# Fitting a minibinder to a flavodoxin-like protein

A protein surface that mixes oily, polar and charged groups poses a chemical problem: a binder must cover the oily parts while replacing the hydrogen bonds that buried polar groups lose with water. Here that surface belongs to a flavodoxin-like domain-containing protein from Euryarchaeota.

Target sequence: MKALVIYYSRDGHTRRVAEAISDKLACDKEEIVDTQRRSGPIGFLRSGFQVKRKSMTTLKAIESDLPVYDLVIIGTPVWAGTVSVPVRTFLHEHKELLKEVAFFSTHGGDSTQNEFIEMEAICGKEPVAIMSVTSKEAEGEEYLNSVQQFARGLKSRT

Starting minibinder: DQTWVRIRLARKGRQLVMYMREVNGNVEPEGIAAVDAPADAAADSPRLSITASASGGRRLSPEEALERLRRVWPRLSPEQRRLILDFVREQ

Backbone model:
Amino acid sequence: MKALVIYYSRDGHTRRVAEAISDKLACDKEEIVDTQRRSGPIGFLRSGFQVKRKSMTTLKAIESDLPVYDLVIIGTPVWAGTVSVPVRTFLHEHKELLKEVAFFSTHGGDSTQNEFIEMEAICGKEPVAIMSVTSKEAEGEEYLNSVQQFARGLKSRT
Amino acid sequence: DQTWVRIRLARKGRQLVMYMREVNGNVEPEGIAAVDAPADAAADSPRLSITASASGGRRLSPEEALERLRRVWPRLSPEQRRLILDFVREQ
Repeated sequence: MKALVIYYSRDGHTRRVAEAISDKLACDKEEIVDTQRRSGPIGFLRSGFQVKRKSMTTLKAIESDLPVYDLVIIGTPVWAGTVSVPVRTFLHEHKELLKEVAFFSTHGGDSTQNEFIEMEAICGKEPVAIMSVTSKEAEGEEYLNSVQQFARGLKSRT
Repeated sequence: DQTWVRIRLARKGRQLVMYMREVNGNVEPEGIAAVDAPADAAADSPRLSITASASGGRRLSPEEALERLRRVWPRLSPEQRRLILDFVREQ
């Protein structure tokens, strides 16, 4: 099974989780690069507005050859209770090139979280596994047990 | 160990999808949303259908799915409960 971890990270939490997954599966990884600025007060407001409008953004071209992967593991921070705009854009633009998918997210842990439902709706594929991690867990080491279980579940499919 | 369950209610071109985590017999909601259904026999039917799957690809029976929904119910917000009830009752 050839796998890719592909993710967007604004503040590093999703990146830490993605790196741990890639290490545990010994698989490729790629960060989604959003060309719109997301930092500062204006970036925060733009991100919130775009999520509510289900807007798209412009991404740097994806370097990985998506069709060669049997499994693509897609990671997102949760914005306004759902998938981030960069990951929404990635899924919309590349859904026809994906075989099996799995999803993971990082979030603040205080509201309804619909990211996986929306991600599934965008790409038209039911994920073979999901994992959610709070930002606080990602700041420590607590998420590593969840990553181990997630990775073990993915390996057992093959 | 943590496991997850995905429950789908479907009828008349609509679906409601729920994800929940299951840890040591306890269930916590992950998300609930009504979305457009893909074309399939369950979605096209006027009858309400319930399907569910769990970690490792195991399919749950309708009775197992209803049991999970019953157990998570006290942990749902009023808005989440309303969403489910509206889906079941108004169609």

All structures and outcomes here are computed, so experiments might show something different. Mutations always refer to the 91-residue binder, and each mutant is built on and compared with the running best. The starting design has no reliable placement on the target.

## R6D/R21T/E30N

These mutations replace charged residues on strands 1, 2 and 3, none with an assignable contact. If the budget covers only mutants that improve binding, does this one qualify?

It doesn't; predicted binding goes down. The placement remains uncertain, so contacts cannot explain why.

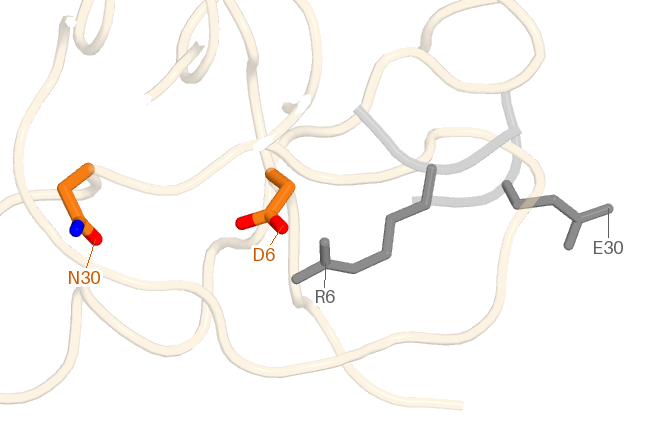
R6D and E30N, with the old binder laid onto the new pose, old side chains gray and new ones orange; target residues, blue in close-ups, are too distant to draw. Dashes in these pictures mark polar contacts in a single prediction; the text counts only contacts that most of the models share.

## Y19L/A33S/Q80K

Binder Y19 on strand 2, A33 on strand 3 and Q80 on helix 2 have no established partners. Do these mutations make the binder stick better?

No, they make modelled binding worse, and no trustworthy pose emerges to suggest a cause.

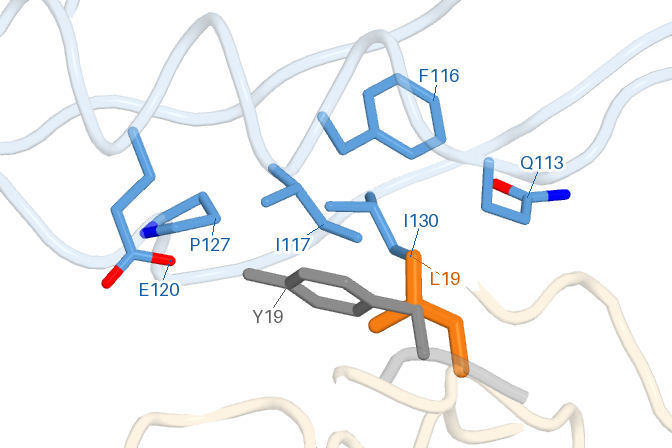
Y19L with target F116, I117, P127 and I130.

## V17A/I32E/A33E

This mutant trims strand 2 and adds acids to strand 3, at positions whose contacts are unknown. Is binding lost?

Yes, predicted binding declines. Without a dependable pose, the reason stays open.

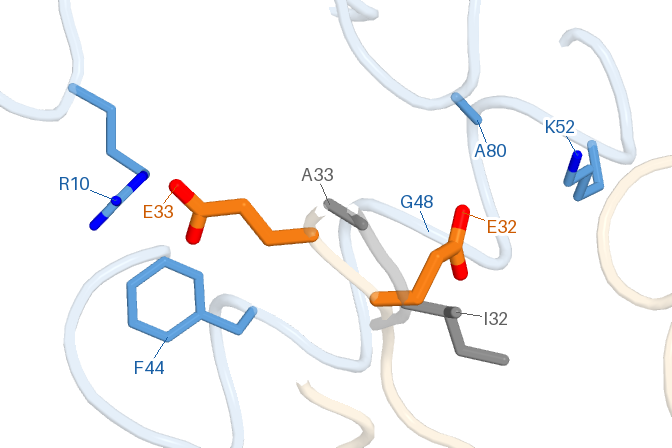
I32E and A33E with target R10, F44 and K52, the old binder laid onto the new pose.

## R6Y/Y19V

Strand 1 gains an aromatic ring and strand 2 loses one, again without known contacts. Will the binder engage the target more strongly?

No, it is expected to engage less strongly, with no settled interface to interpret. The starting design remains the running best.

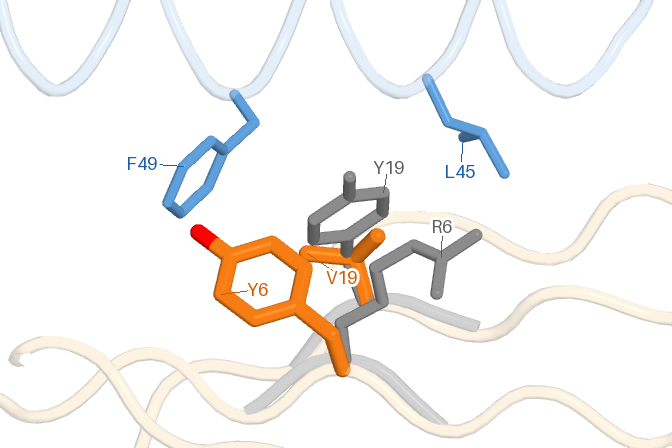
Y19V and R6Y with target L45 and F49, the old binder laid onto the new pose.

## E30M/S53K

Binder E30 on strand 3 and S53 on strand 4 have no defined partners. Does changing them to methionine and lysine earn a place in the budget?

It does; predicted binding goes up, making this the running best. A credible pose appears. Binder M30 rests against target F116 and I130 and makes a backbone-to-backbone hydrogen bond with Q113, while binder K53 forms a salt bridge with target E126. Covering an oily patch and pairing opposite charges probably help, though their shares cannot be separated.

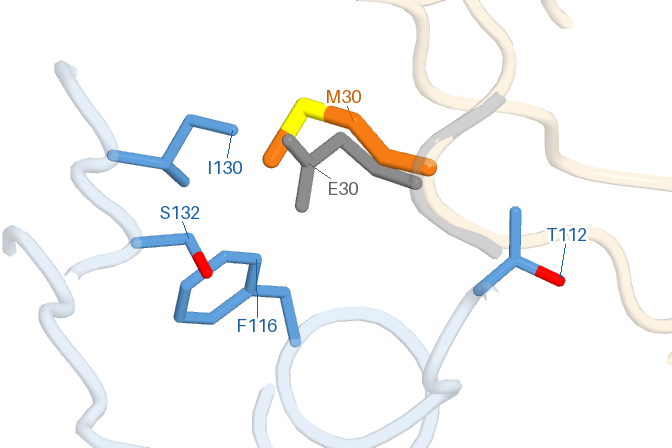
E30M with target T112, F116, I130 and S132.

## R6Y/P29W

Binder R6 now forms salt bridges with target E120 and E126, while binder P29 on strand 3 has no consistent contact. Do aromatic replacements improve the grip?

No, computed binding is far worse, and the pose becomes unreliable. Losing the positive charge beside those acids is a plausible cause, but the bulky tryptophan may contribute.

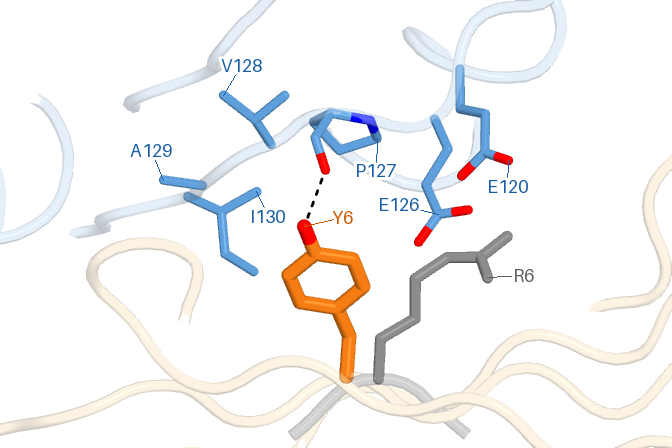
R6Y with target E120, E126 and P127.

## Q2N/M30V

Binder Q2, in a loop, makes a backbone hydrogen bond to target Q149, and binder M30 meets target Q113, F116 and I130. Does shortening both side chains cost binding?

Yes, predicted binding declines. Binder N2 simply leans on target Q149, and binder V30 keeps only target F116, although binder Y19 gains a hydrogen bond to target E120. Valine may lack the reach this position needs.

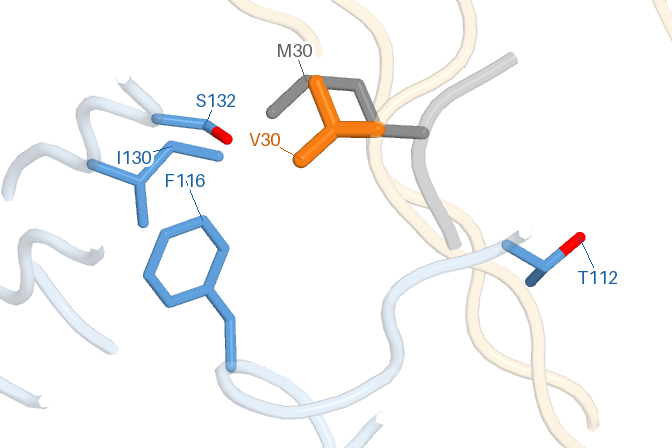
M30V with target F116, I130 and S132.

## Y19F/I32V

Binder Y19 lies against target F116, I117 and I130, and binder I32 makes a backbone hydrogen bond to target N114. Will removing a hydroxyl and a methyl group strengthen engagement?

Yes, modelled engagement is stronger, and both mutations carry forward. The contacts are unchanged and do not explain the gain, though phenylalanine may be easier to bury among oily neighbours.

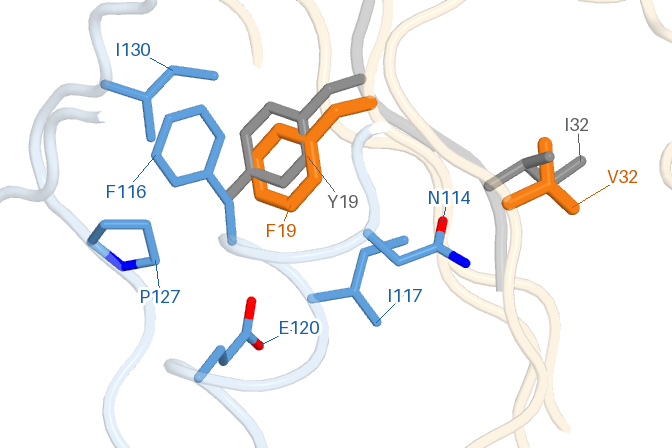
Y19F and I32V with target N114, F116, I117 and I130.

## G31F/K53M

Binder G31 on strand 3 grazes target Q113, N114 and I117, while binder K53 pairs with target E126. With funds only for improvements, does this mutant qualify?

It doesn't; predicted binding falls sharply, and no clear placement survives. Methionine cannot form the salt bridge, and phenylalanine may not fit where glycine sits. Either could be responsible.

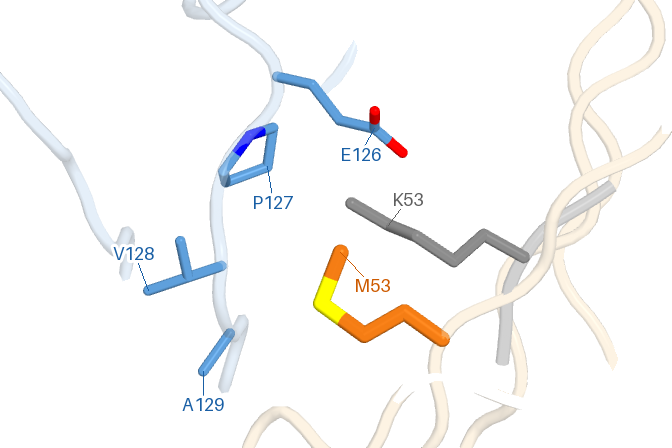
K53M with target E126, P127, V128 and A129.

## A33L/K53F

Binder A33 nestles against target I117, and binder K53 offsets the charge of target E126. Do large hydrophobic replacements make the binder stick better?

No, they make computed binding much worse and leave the pose uncertain. The lysine's charge is again missing, and leucine may crowd target I117.

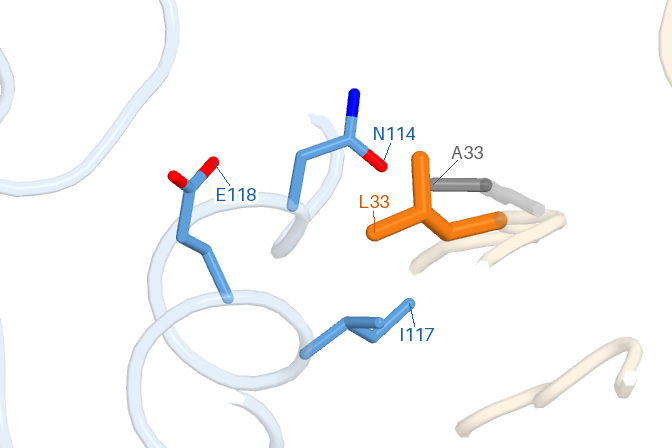
A33L with target N114, I117 and E118.

## R6Q/M18L/A33G

Binder R6 bridges target E120 and E126. Target I117 is brushed by binder M18, on strand 2, and contacted more fully by binder A33. Is binding lost with these mutations?

No, a gain is predicted, and this becomes the running best. The pose shifts: binder Q6 hydrogen-bonds to the backbone of target P127, binder L18 has no steady partner, and binder G33 skims target I117.

Binder R8 gains a salt bridge to target E120, and binder W4 moves from target A129 to M131 and S146. Binder M30 loses target I130, and binder V32 its bond to target N114. The new seating may outweigh these losses, but no single mutation can take the credit.

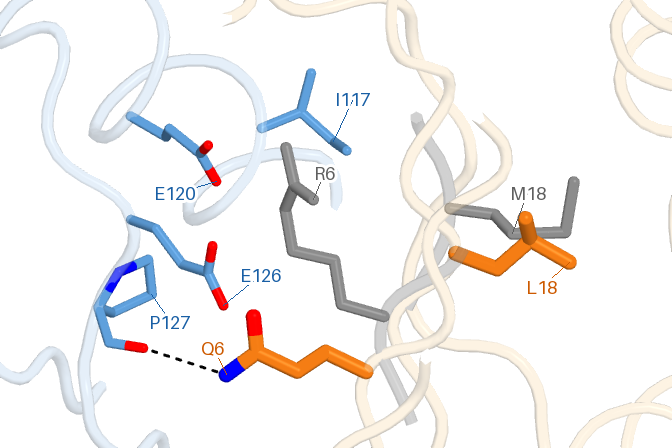
R6Q and M18L with target I117, E120, E126 and P127.

## M30H/S55T

Binder M30 now sits against target Q113 and F116, while binder S55, in a loop, just reaches target Q149. Will this mutant engage more strongly?

No, it is expected to engage about as strongly, so the running best stands. Binder H30 keeps the packing and adds a hydrogen bond to target E115, and binder T55 grazes target Q149, F150 and G153. Binder W4 loses target S146. Histidine seems able to fill methionine's space.

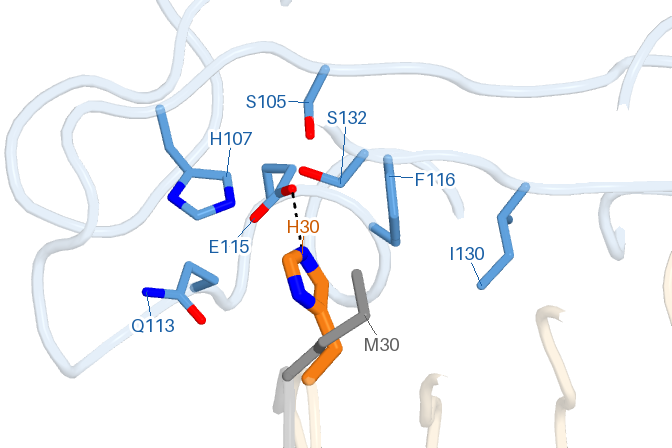
M30H with target Q113, E115 and F116.

## Q2A/F19L

Binder Q2 lightly touches target S132, E137, S146 and Q149, while binder F19 covers target F116, I117, P127 and I130. Is this pair worth a budget reserved for tighter binders?

It isn't; predicted binding drops steeply. Binder A2 only brushes target Q149, binder L19 loses target P127, and binder W4 loses target S146. Binder Q6 switches its hydrogen bond from target P127 to E126, and strand 3 gains backbone bonds to target Q113 and N114. Leucine probably fills the patch less well than a ring, although losing glutamine may also matter.

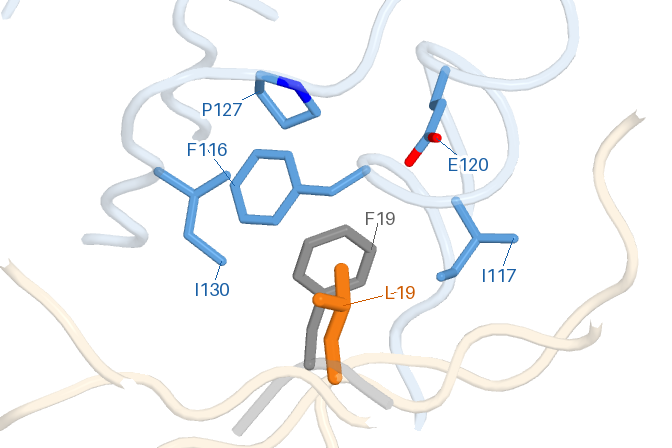
F19L with target F116, I117, P127 and I130.

## W4F/Q6R

On strand 1, binder W4 contacts target I130, M131 and S146, and binder Q6 bonds to the backbone of target P127. Does a smaller ring with a restored arginine hold better?

Yes, modelled binding improves, and both mutations are kept. Binder F4 rests on target I130, and binder R6 takes over the salt bridges to target E120 and E126 from binder R8. Binder G31 and V32 gain backbone hydrogen bonds to target Q113 and N114, respectively. Together, the mutations may let charge pairing and backbone bonding coexist.

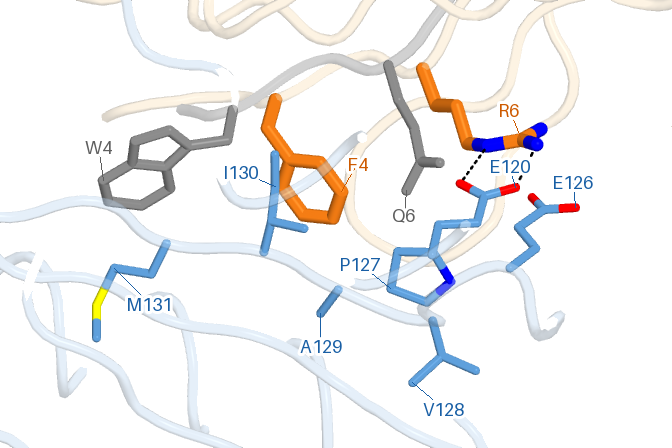
W4F and Q6R with target E120, E126, I130 and M131.

## D1Q/V32N

Binder D1, at the chain's tip, leans on target Q149, and binder V32 makes its backbone bond to target N114. Does binding suffer when both become amides?

Yes, predicted binding declines greatly, with no reliable pose. Asparagine favors strands less than valine and may unsettle this backbone, though the lost aspartate could also count.

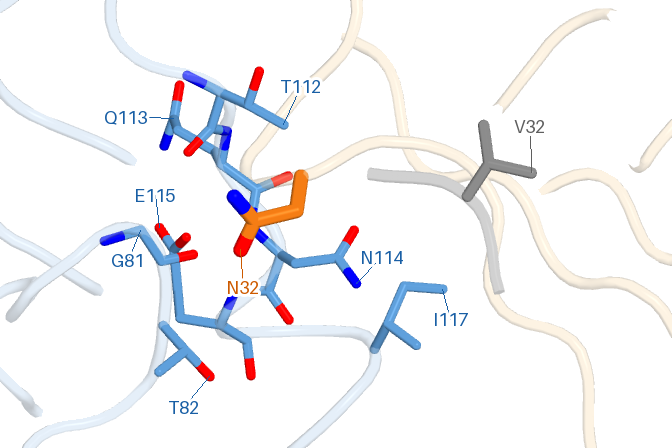
V32N with target Q113, N114 and I117, the mutant laid onto the earlier design's pose.

## Q2T/K53H

Binder Q2 hydrogen-bonds to target S146 and Q149, while binder K53 lies along target E126 in a salt bridge. Will shorter polar residues engage more strongly?

No, computed engagement is far weaker, and the placement becomes doubtful. Mostly neutral histidine is probably a poor substitute for lysine, and threonine may not reach target S146.

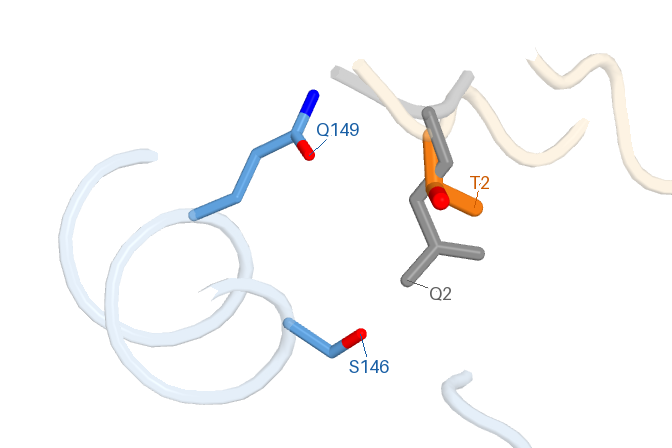
Q2T with target S146 and Q149, the mutant laid onto the earlier design's pose.

## F4H/F19Y/M30E

Binder F4 touches target I130, binder M30 touches target F116, and binder F19 spans both, along with target I117 and P127. Does making all three more polar qualify for the budget?

It doesn't; predicted binding goes far down. Binder H4 and Y19 still pack against the target. Binder H4 and E30 hydrogen-bond to target S132, binder Y19 bonds to target E120, and binder R21 gains a salt bridge to target E137. Binder V32 loses its bond to target N114. The added bonds probably fail to repay the cost of stripping water from polar groups beside an oily patch.

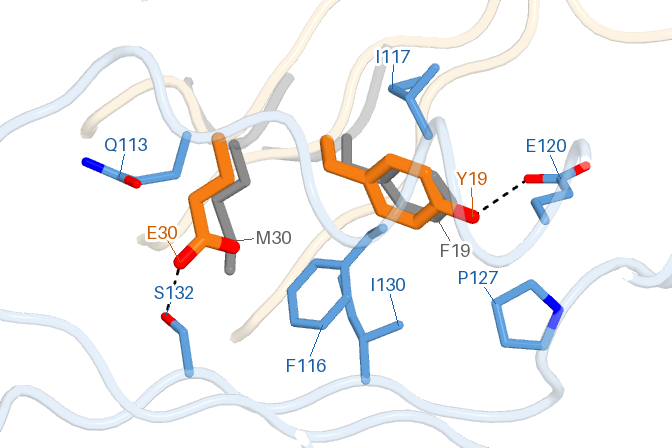
F19Y and M30E with target F116, E120, I130 and S132.

## What this target wants

The overall best is the mutant made with W4F/Q6R. It differs from the start by W4F/M18L/Y19F/E30M/I32V/A33G/S53K and is predicted to bind far better, with a confidently modelled interface.

Final sequence: DQTFVRIRLARKGRQLVLFMREVNGNVEPMGVGAVDAPADAAADSPRLSITAKASGGRRLSPEEALERLRRVWPRLSPEQRRLILDFVREQ

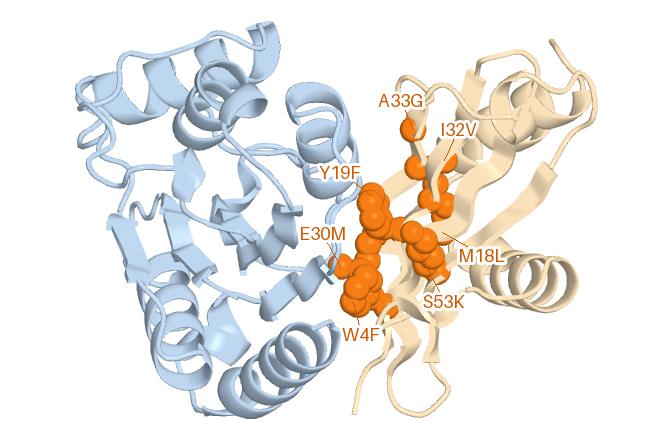
The final complex, with the target pale blue, the binder pale orange and side chains that differ from the start as orange spheres.

The predictions favor a hydrophobic centre, with binder F4, V17, F19 and M30 covering target F116, I117, P127 and I130. Phenylalanine looks best at binder position 19, while position 30 appears to tolerate histidine. Beside this centre, they favor long positive side chains: binder R6 for target E120 and E126, and binder K53 for target E126.

Hydrogen bonds line the modelled rim, from the backbone of binder G31 and V32 to target Q113 and N114, from binder Q2 to target S146 and Q149, and from binder R21 to the backbone of target S132.

On the binder, the predictions disfavor making the whole centre polar, removing the charge at 53, adding bulk at 31 or 33, and placing asparagine at 32. Because every mutant combines mutations, each of these preferences remains an inference.